Substitutions in a minibinder against MazF2

The target is the probable endoribonuclease MazF2 from Mycobacterium tuberculosis.

Target sequence: MRRGELWFAATPGGDRPVLVLTRDPVADRIGAVVVVALTRTRRGLVSELELTAVENRVPSDCVVNFDNIHTLPRTAFRRRITRLSPARLHEACQTLRASTGC

Starting binder sequence: MLSKEQQFAVMWIVAWAKNDGPMLRSEVRTTARSAVRVAGKEPTEDDVDRIMAYLEKHYPEYLLPN

The two are predicted to dock like this:
């Protein structure tokens, strides 16, 4: 997996789509990978980044929920879905900063 | 037996329903078409029918009645 990719992965709440945040080359080599869960329901929070199916090559409209961050082992990753564009990944980083107050 | 594209669609729908609640059958069919396309194949009605049949057999609790 690489930074900016969306994967199906085993999270504590069950298998779900996640966005990989751990920087490249570390994401391929480190034993634990930082991810953010995607959710179906939008709450309208500053910690959410909306992904439209049309623009982002995902099956349905969803949100990247930065209040739902996990560290997962490499063995948790099931199947790659897509990779966000550089522009969308930049927006994700900005949303993370807003979510954490950094 | 499901194709790789159909399996991908099932994975997405099951994850969505398990984590965010059951889905209407019409919503499931729409999502299935989109998921097959994301997986790299132009969806057919046979793809959608097979996905629906699989979900009705194995995950009926995730499908909302009308």
């Amino acid at each position: 997996m690489r930074r900016g990719e969306l994967w199906f992965a085993a999270t504590p709440g069950g298998d779900r789509p996640v966005l990989v945040l751990t920087r490249d080359p570390v994401a391929d080599r480190i034993g634990a990978v930082v991810v953010v869960a995607l959710t179906r329901t939008r709450r309208g929070l500053v910690s959410e980044l909306e992904l439209t199916a049309v623009e982002n090559r995902v099956p349905s409209d969803c949100v990247v929920n930065f209040d739902n961050i996990h560290t997962l082992p490499r063995t948790a990753f099931r199947r790659r879905i897509t990779r966000l564009s550089p522009a969308r990944l930049h927006e994700a980083c900005q949303t993370l900063r807003a979510s954490t107050g950094c | 037996m499901l194709s790789k594209e159909q399996q991908f669609a099932v994975m997405w729908i099951v994850a969505w329903a398990k984590n965010d609640g059951p889905m209407l059958r019409s919503e499931v069919r729409t999502t299935a078409r989109s998921a097959v396309r994301v997986a790299g194949k132009e969806p057919t009605e046979d793809d959608v029918d097979r996905i629906m049949a699989y979900l009705e057999k194995h995950y009926p609790e995730y499908l909302l009645p009308n």

All structures and binding outcomes here are predictions from a computer model, and none has been measured.

1. What does Asn19→Gln do in the binder's first helix, where the asparagine hydrogen-bonds to the backbone of target Asp15 and both bonds to and rests against target Arg16? Predicted affinity decreases slightly, so the starting design remains the incumbent, the best so far. Gln19 gives up those contacts for a hydrogen bond to the backbone of target Gly13, and binder Trp16 and Asp20 also lose hydrogen bonds. The extra methylene probably carries the amide past the partners that asparagine reaches.

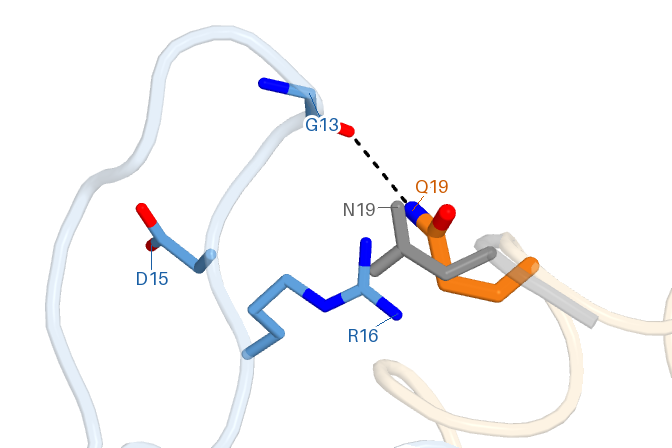
Asn19→Gln is shown with the old side chain in gray, the new one in orange, and target Gly13, Asp15 and Arg16 in blue. Here and below, any dashes link polar atoms that lie close in one sampled model; some don't hold up in repeat predictions, and the text doesn't count them.

2. How does the binder fare with Trp12→Ile/Met23→Tyr? Trp12, in the first helix, lies against target Phe8, Pro17, Pro59 and Ile81 and hydrogen-bonds to Ser60, while the binder's loop residue Met23 only grazes target Arg40. The result is a large predicted loss, and the pair is dropped. Ile12 retains only target Phe8 and Pro59, and Tyr23 settles against target Arg40. Removing the broad indole and its hydrogen bond is the likelier cause, although the two substitutions are not tested separately.

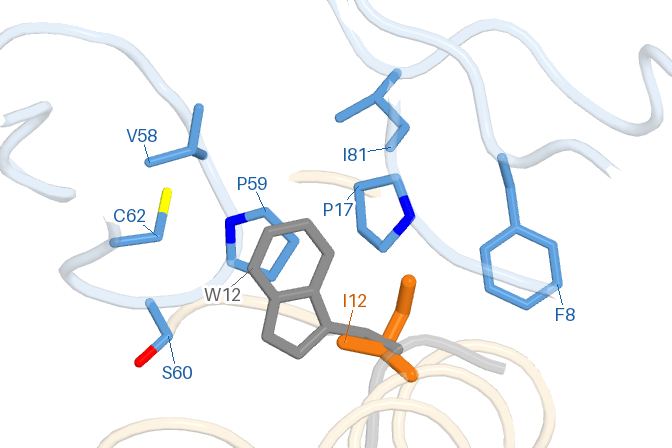
Trp12→Ile is shown among target residues including Phe8, Pro17, Pro59, Ser60 and Ile81.

3. What follows from Met11→Glu, at a first-helix position that touches target Phe8 and Arg79? This variant is predicted to bind more weakly, and the methionine stays. Glu11 still meets target Phe8 and forms a salt bridge with Arg79, but the backbone of binder Lys4 loses its hydrogen bond to that arginine. A carboxylate beside an aromatic ring may pay more for shedding water than the salt bridge returns.

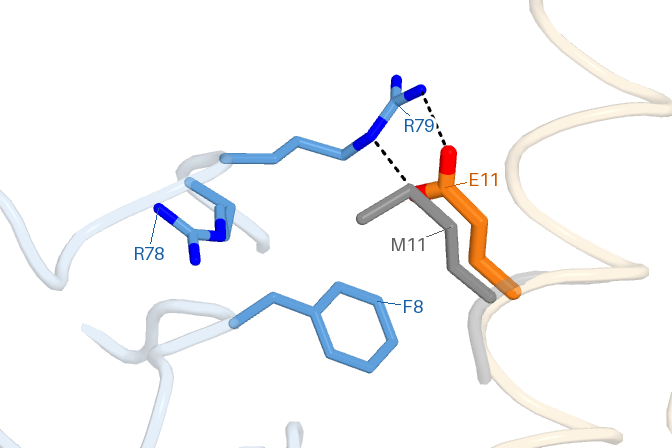
Met11→Glu appears beside target Phe8, Arg78 and Arg79.

4. What is the effect of Thr31→Ile/Asp49→Glu? Thr31, in the second helix, lightly brushes target Pro59 and Ser60, and Asp49, in the third, has no consistent contact with the target. Predicted affinity is essentially unchanged, and the incumbent stands. Ile31 now rests on target Ser60 and binder Trp12 picks up target Val58, while Glu49 remains out of contact. The added packing seems too marginal to matter.

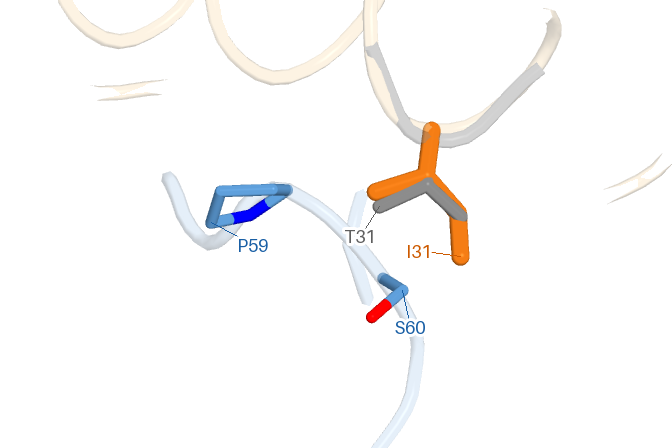
Thr31→Ile is drawn with target Pro59 and Ser60.

5. How does Met23→Asp play out in the binder loop, where the methionine just reaches target Arg40? The substitution is expected to hurt and is not kept. Despite its opposite charge, Asp23 makes only glancing contact with the arginine, and binder Asp20 loses its hydrogen bond to that residue's backbone. Binder Trp16 also loses its bond to target Ser60. A second carboxylate near Asp20 may unsettle the loop without earning a salt bridge in return.

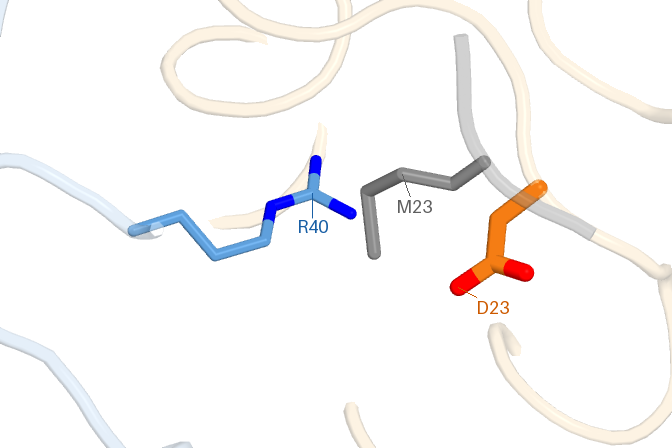
Met23→Asp is shown near target Arg40.

6. What happens with Lys4→Asp, near the start of the first helix, where the lysine's backbone hydrogen-bonds to target Arg79? Predicted affinity increases, and this variant becomes the incumbent. Asp4 preserves the backbone bond and adds a salt bridge to the same arginine. The likely reason is electrostatic: a positive side chain no longer sits beside a positive target residue, and that relief could matter more than the new ion pair.

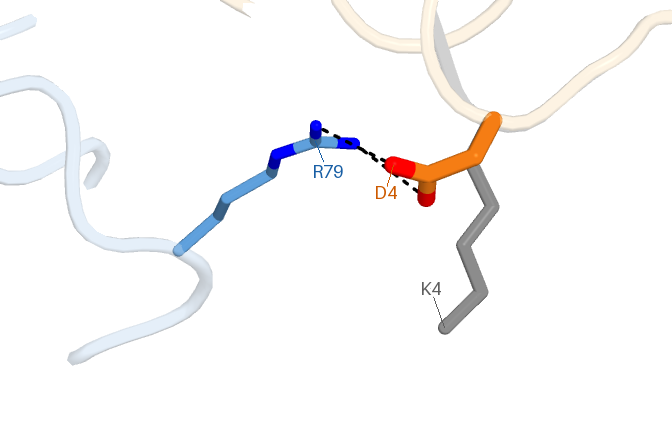
Lys4→Asp appears next to target Arg79.

7. What comes of Ala35→Gly, which removes a second-helix methyl group that lies against target Pro59? The substitution is predicted to be tolerated, with no clear advantage, so the incumbent keeps its alanine. Gly35 scarcely reaches the proline, while binder Trp12 gains contact with target Val58 and Cys62, and the backbone of binder Asp4 loses its bond to target Arg79. The methyl group either contributes little or is compensated by small shifts around it.

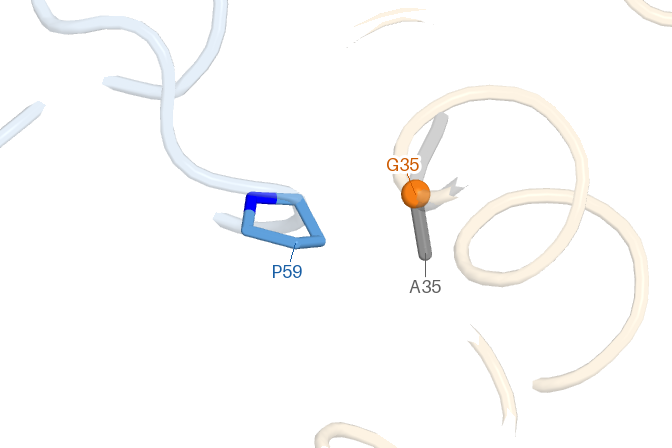
Ala35→Gly is drawn beside target Pro59.

8. How does Asp4→Thr compare, given that the aspartate holds target Arg79 through both a backbone hydrogen bond and a salt bridge? Predicted binding is about level, and Asp4 is carried forward. Thr4 keeps the backbone bond but has no charge to pair with the arginine. Since a neutral residue does about as well as an acidic one, the earlier predicted gain probably comes mostly from removing the lysine.

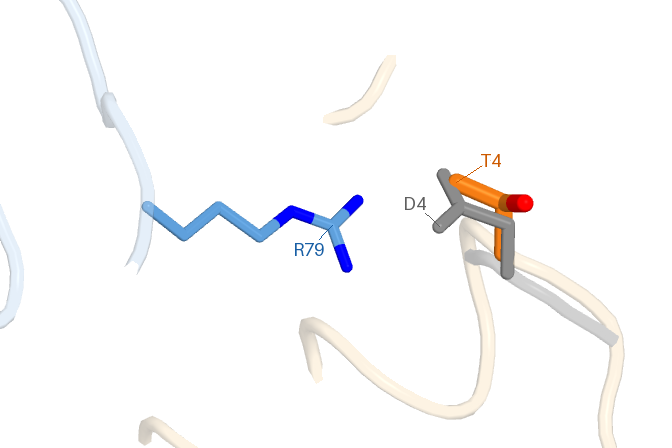
Asp4→Thr is shown with target Arg79.

9. What does Trp16→Ile do in the first helix, where the tryptophan spans target Pro17, Leu38, Thr39, Arg40 and Cys62 and hydrogen-bonds to Ser60? Predicted affinity hardly moves, and the incumbent is retained. Ile16 touches only target Arg40, which loses its salt bridge to binder Glu27. Meanwhile binder Trp12 reaches target Cys62, and binder Asp20 adds contact with target Thr39 and a bond from its own backbone to Arg40. These neighbors may make up the difference, or the large ring may contribute less than its reach suggests.

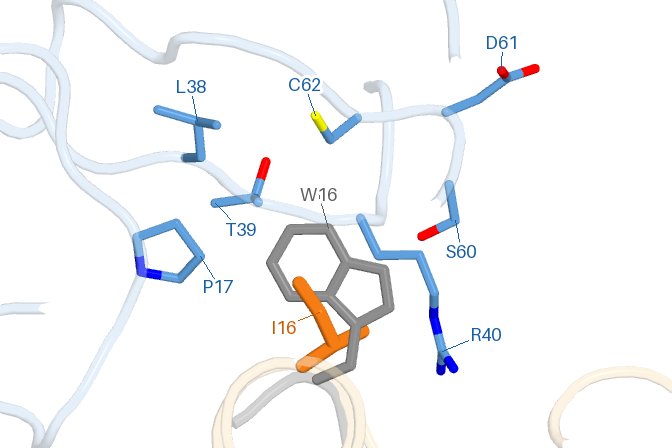
Trp16→Ile appears among target residues including Pro17, Leu38, Thr39, Arg40, Ser60 and Cys62.

10. What about Asn19→His, where the incumbent's asparagine leans on target Arg16 and hydrogen-bonds to it? The variant is predicted to bind more tightly and takes over as the incumbent. His19 keeps both interactions, lies against target Gly13 and Gly14, and bonds to the backbone of Asp15. The backbone of binder Pro22 also gains a bond to target Arg40. A flat ring plausibly suits the exposed backbone of the glycines while reaching the polar partners that the more flexible glutamine misses.

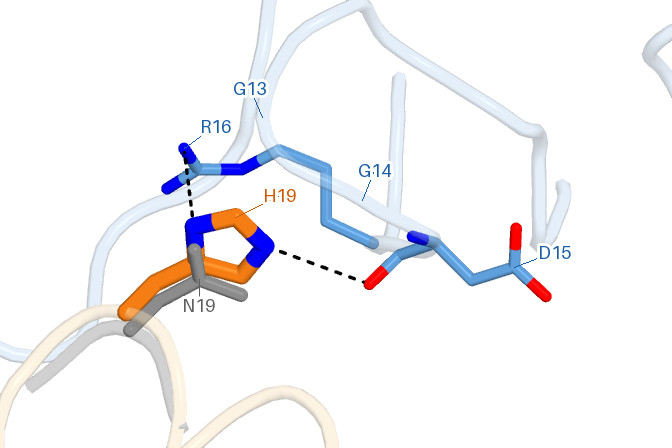
Asn19→His is drawn with target Gly13, Gly14, Asp15 and Arg16.

11. What is the result of Pro60→Gly, at a binder loop position with no lasting target contact? There is neither a predicted gain nor a loss, and the proline stays. Gly60 is also clear of the target, and the only new contact is between binder Asp20 and target Thr39. Added flexibility away from the interface apparently has little bearing on it.

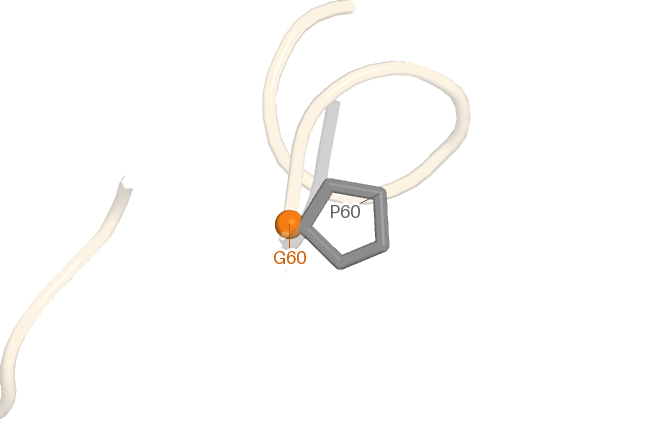
Pro60→Gly is shown with no target residue close enough to draw.

12. How does the binder respond to Trp16→Met/Ala35→Gly? Trp16 covers target Pro17, Leu38, Thr39, Arg40 and Cys62 and bonds to Ser60, while binder Ala35 sits on target Pro59. The pair is predicted to be advantageous, and both substitutions enter the incumbent. Met16 contacts target Pro17, Thr39 and Arg40, its backbone hydrogen-bonding to the arginine, and Gly35 only skims Pro59. Binder Trp12, Asp20 and Met23 gain contact with target Cys62, Thr39 and Arg40, respectively. A flexible methionine may let these neighbors settle closer. Ala35→Gly alone is neutral in an earlier incumbent, but Met16 is not tested alone, so the credit belongs to the pair.

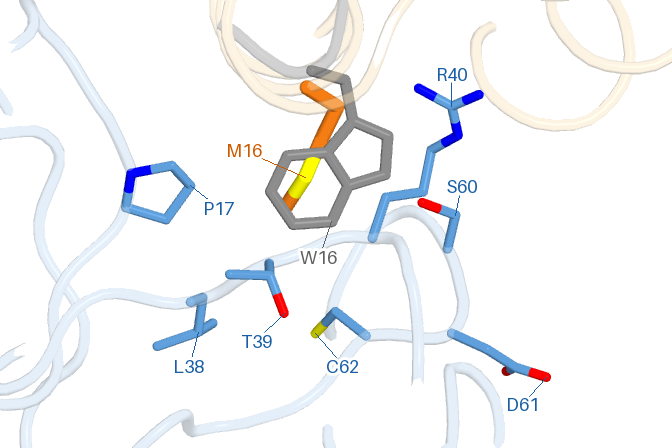
Trp16→Met is shown among target residues including Pro17, Leu38, Thr39, Arg40, Ser60 and Cys62.

13. What does Arg33→Lys do at a second-helix position that makes no regular contact with the target? Predicted affinity holds steady, leaving the incumbent in place. Lys33 does not engage the target either, although the backbone of binder Asp20 loses a hydrogen bond to target Arg40. Exchanging one positive side chain for another outside the interface probably changes little that the target encounters.

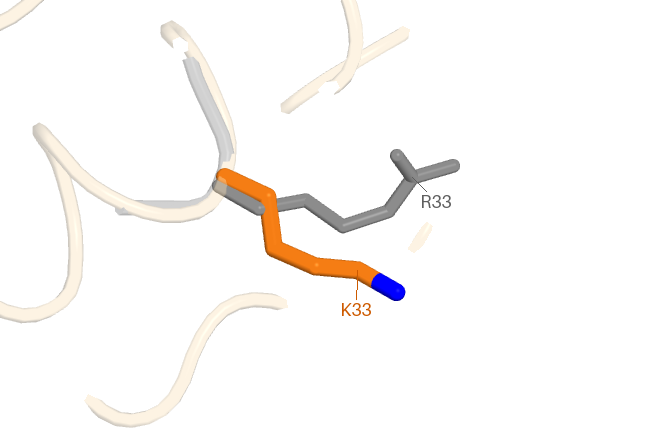
Arg33→Lys appears with no target residue near enough to include.

14. What happens with Ala15→Glu, where the first-helix alanine is at the edge of contact with target Asp15, Arg16 and Pro17? The substitution is expected neither to help nor to hurt, and it is not adopted. Glu15 lies against target Phe8, Asp15 and Arg16 and hydrogen-bonds to the backbone of Arg16. It also brings its negative charge close to that of target Asp15, and binder Met16 and His19 lose some packing. These costs may cancel the added contacts.

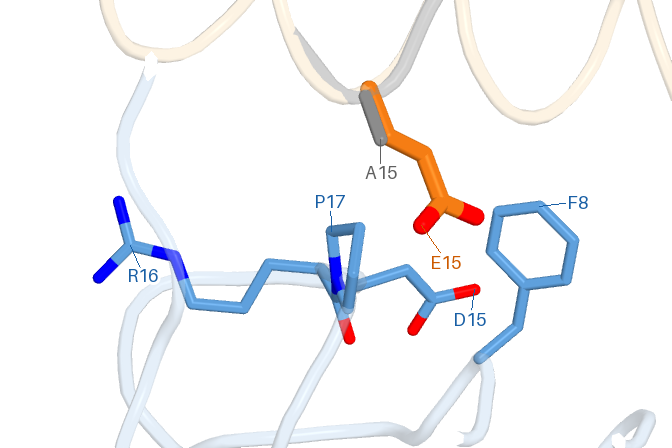
Ala15→Glu is drawn with target Phe8, Asp15, Arg16 and Pro17.

15. How does Phe8→Asp fare in the binder's first helix, where the ring nestles against the target's own Phe8, Arg79 and Ile81? It is predicted to be damaging, so the phenylalanine is retained. Asp8 touches target Arg79 and forms a salt bridge with it, but abandons both hydrophobic partners. Binder Asp4 loses its own salt bridge to that arginine, and binder Met11 no longer rests on it. The variant appears to sacrifice nonpolar packing merely to move an ion pair.

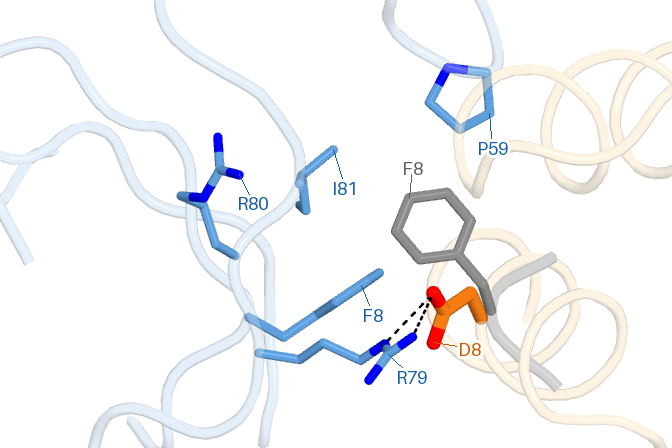
Binder Phe8→Asp is shown with target Phe8, Pro59, Arg79, Arg80 and Ile81.

16. What comes of Met11→Ala, which shortens a side chain lying against target Phe8 and Arg79? Predicted affinity decreases, and the incumbent keeps Met11. Ala11 still touches target Phe8 but cannot reach Arg79, and the backbone of binder Met16 loses its bond to target Arg40. Taken with the glutamate variant, this suggests that the position needs both length and nonpolar character.

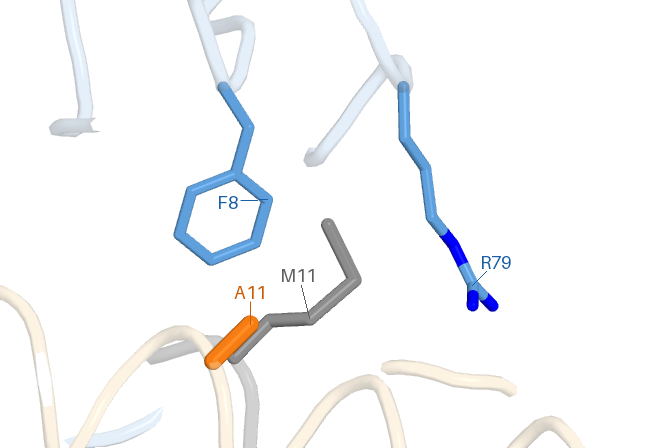
Met11→Ala appears beside target Phe8 and Arg79.

The best design overall carries Lys4→Asp/Trp16→Met/Asn19→His/Ala35→Gly. It is predicted to bind far more tightly than the starting design, and its interface is modelled with confidence.

Final binder sequence: MLSDEQQFAVMWIVAMAKHDGPMLRSEVRTTARSGVRVAGKEPTEDDVDRIMAYLEKHYPEYLLPN

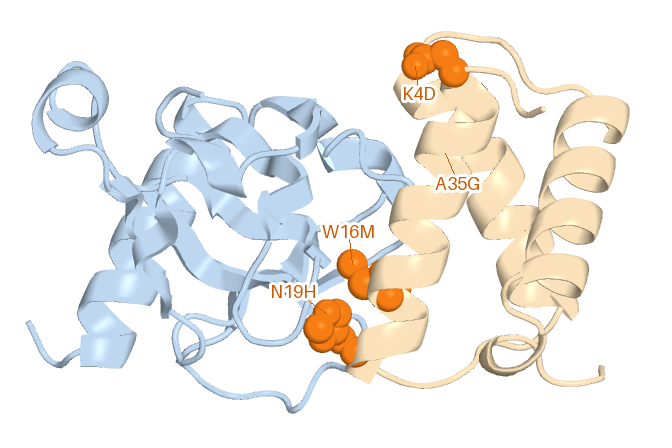
The whole final complex shows the target in pale blue, the binder in pale orange, and side chains that differ from the start as orange spheres.

What, then, does this target want from a binder? The predictions favor a nonpolar face on the first helix, with aromatic Phe8, long Met11 and broad Trp12 together covering target Phe8, Pro17, Pro59, Arg79 and Ile81. Beside target Arg79, they prefer aspartate or threonine to lysine at binder position 4. At position 19 they favor histidine, which lies along target Gly13 to Arg16. Position 16 needs no large ring: isoleucine is tolerated, and methionine is favored together with Gly35. In the final model, binder residues 20 to 23 and Glu27 surround target Arg40, while binder Thr31, Ser34 and Val38 cover target Pro59.

The predictions disfavor shrinking the nonpolar side chains at binder positions 8 and 11 or making them acidic, even when a salt bridge results, and they probably disfavor shrinking Trp12. They also argue against glutamine at position 19 and aspartate at position 23. Substitutions away from the interface offer no predicted gain in the cases tried.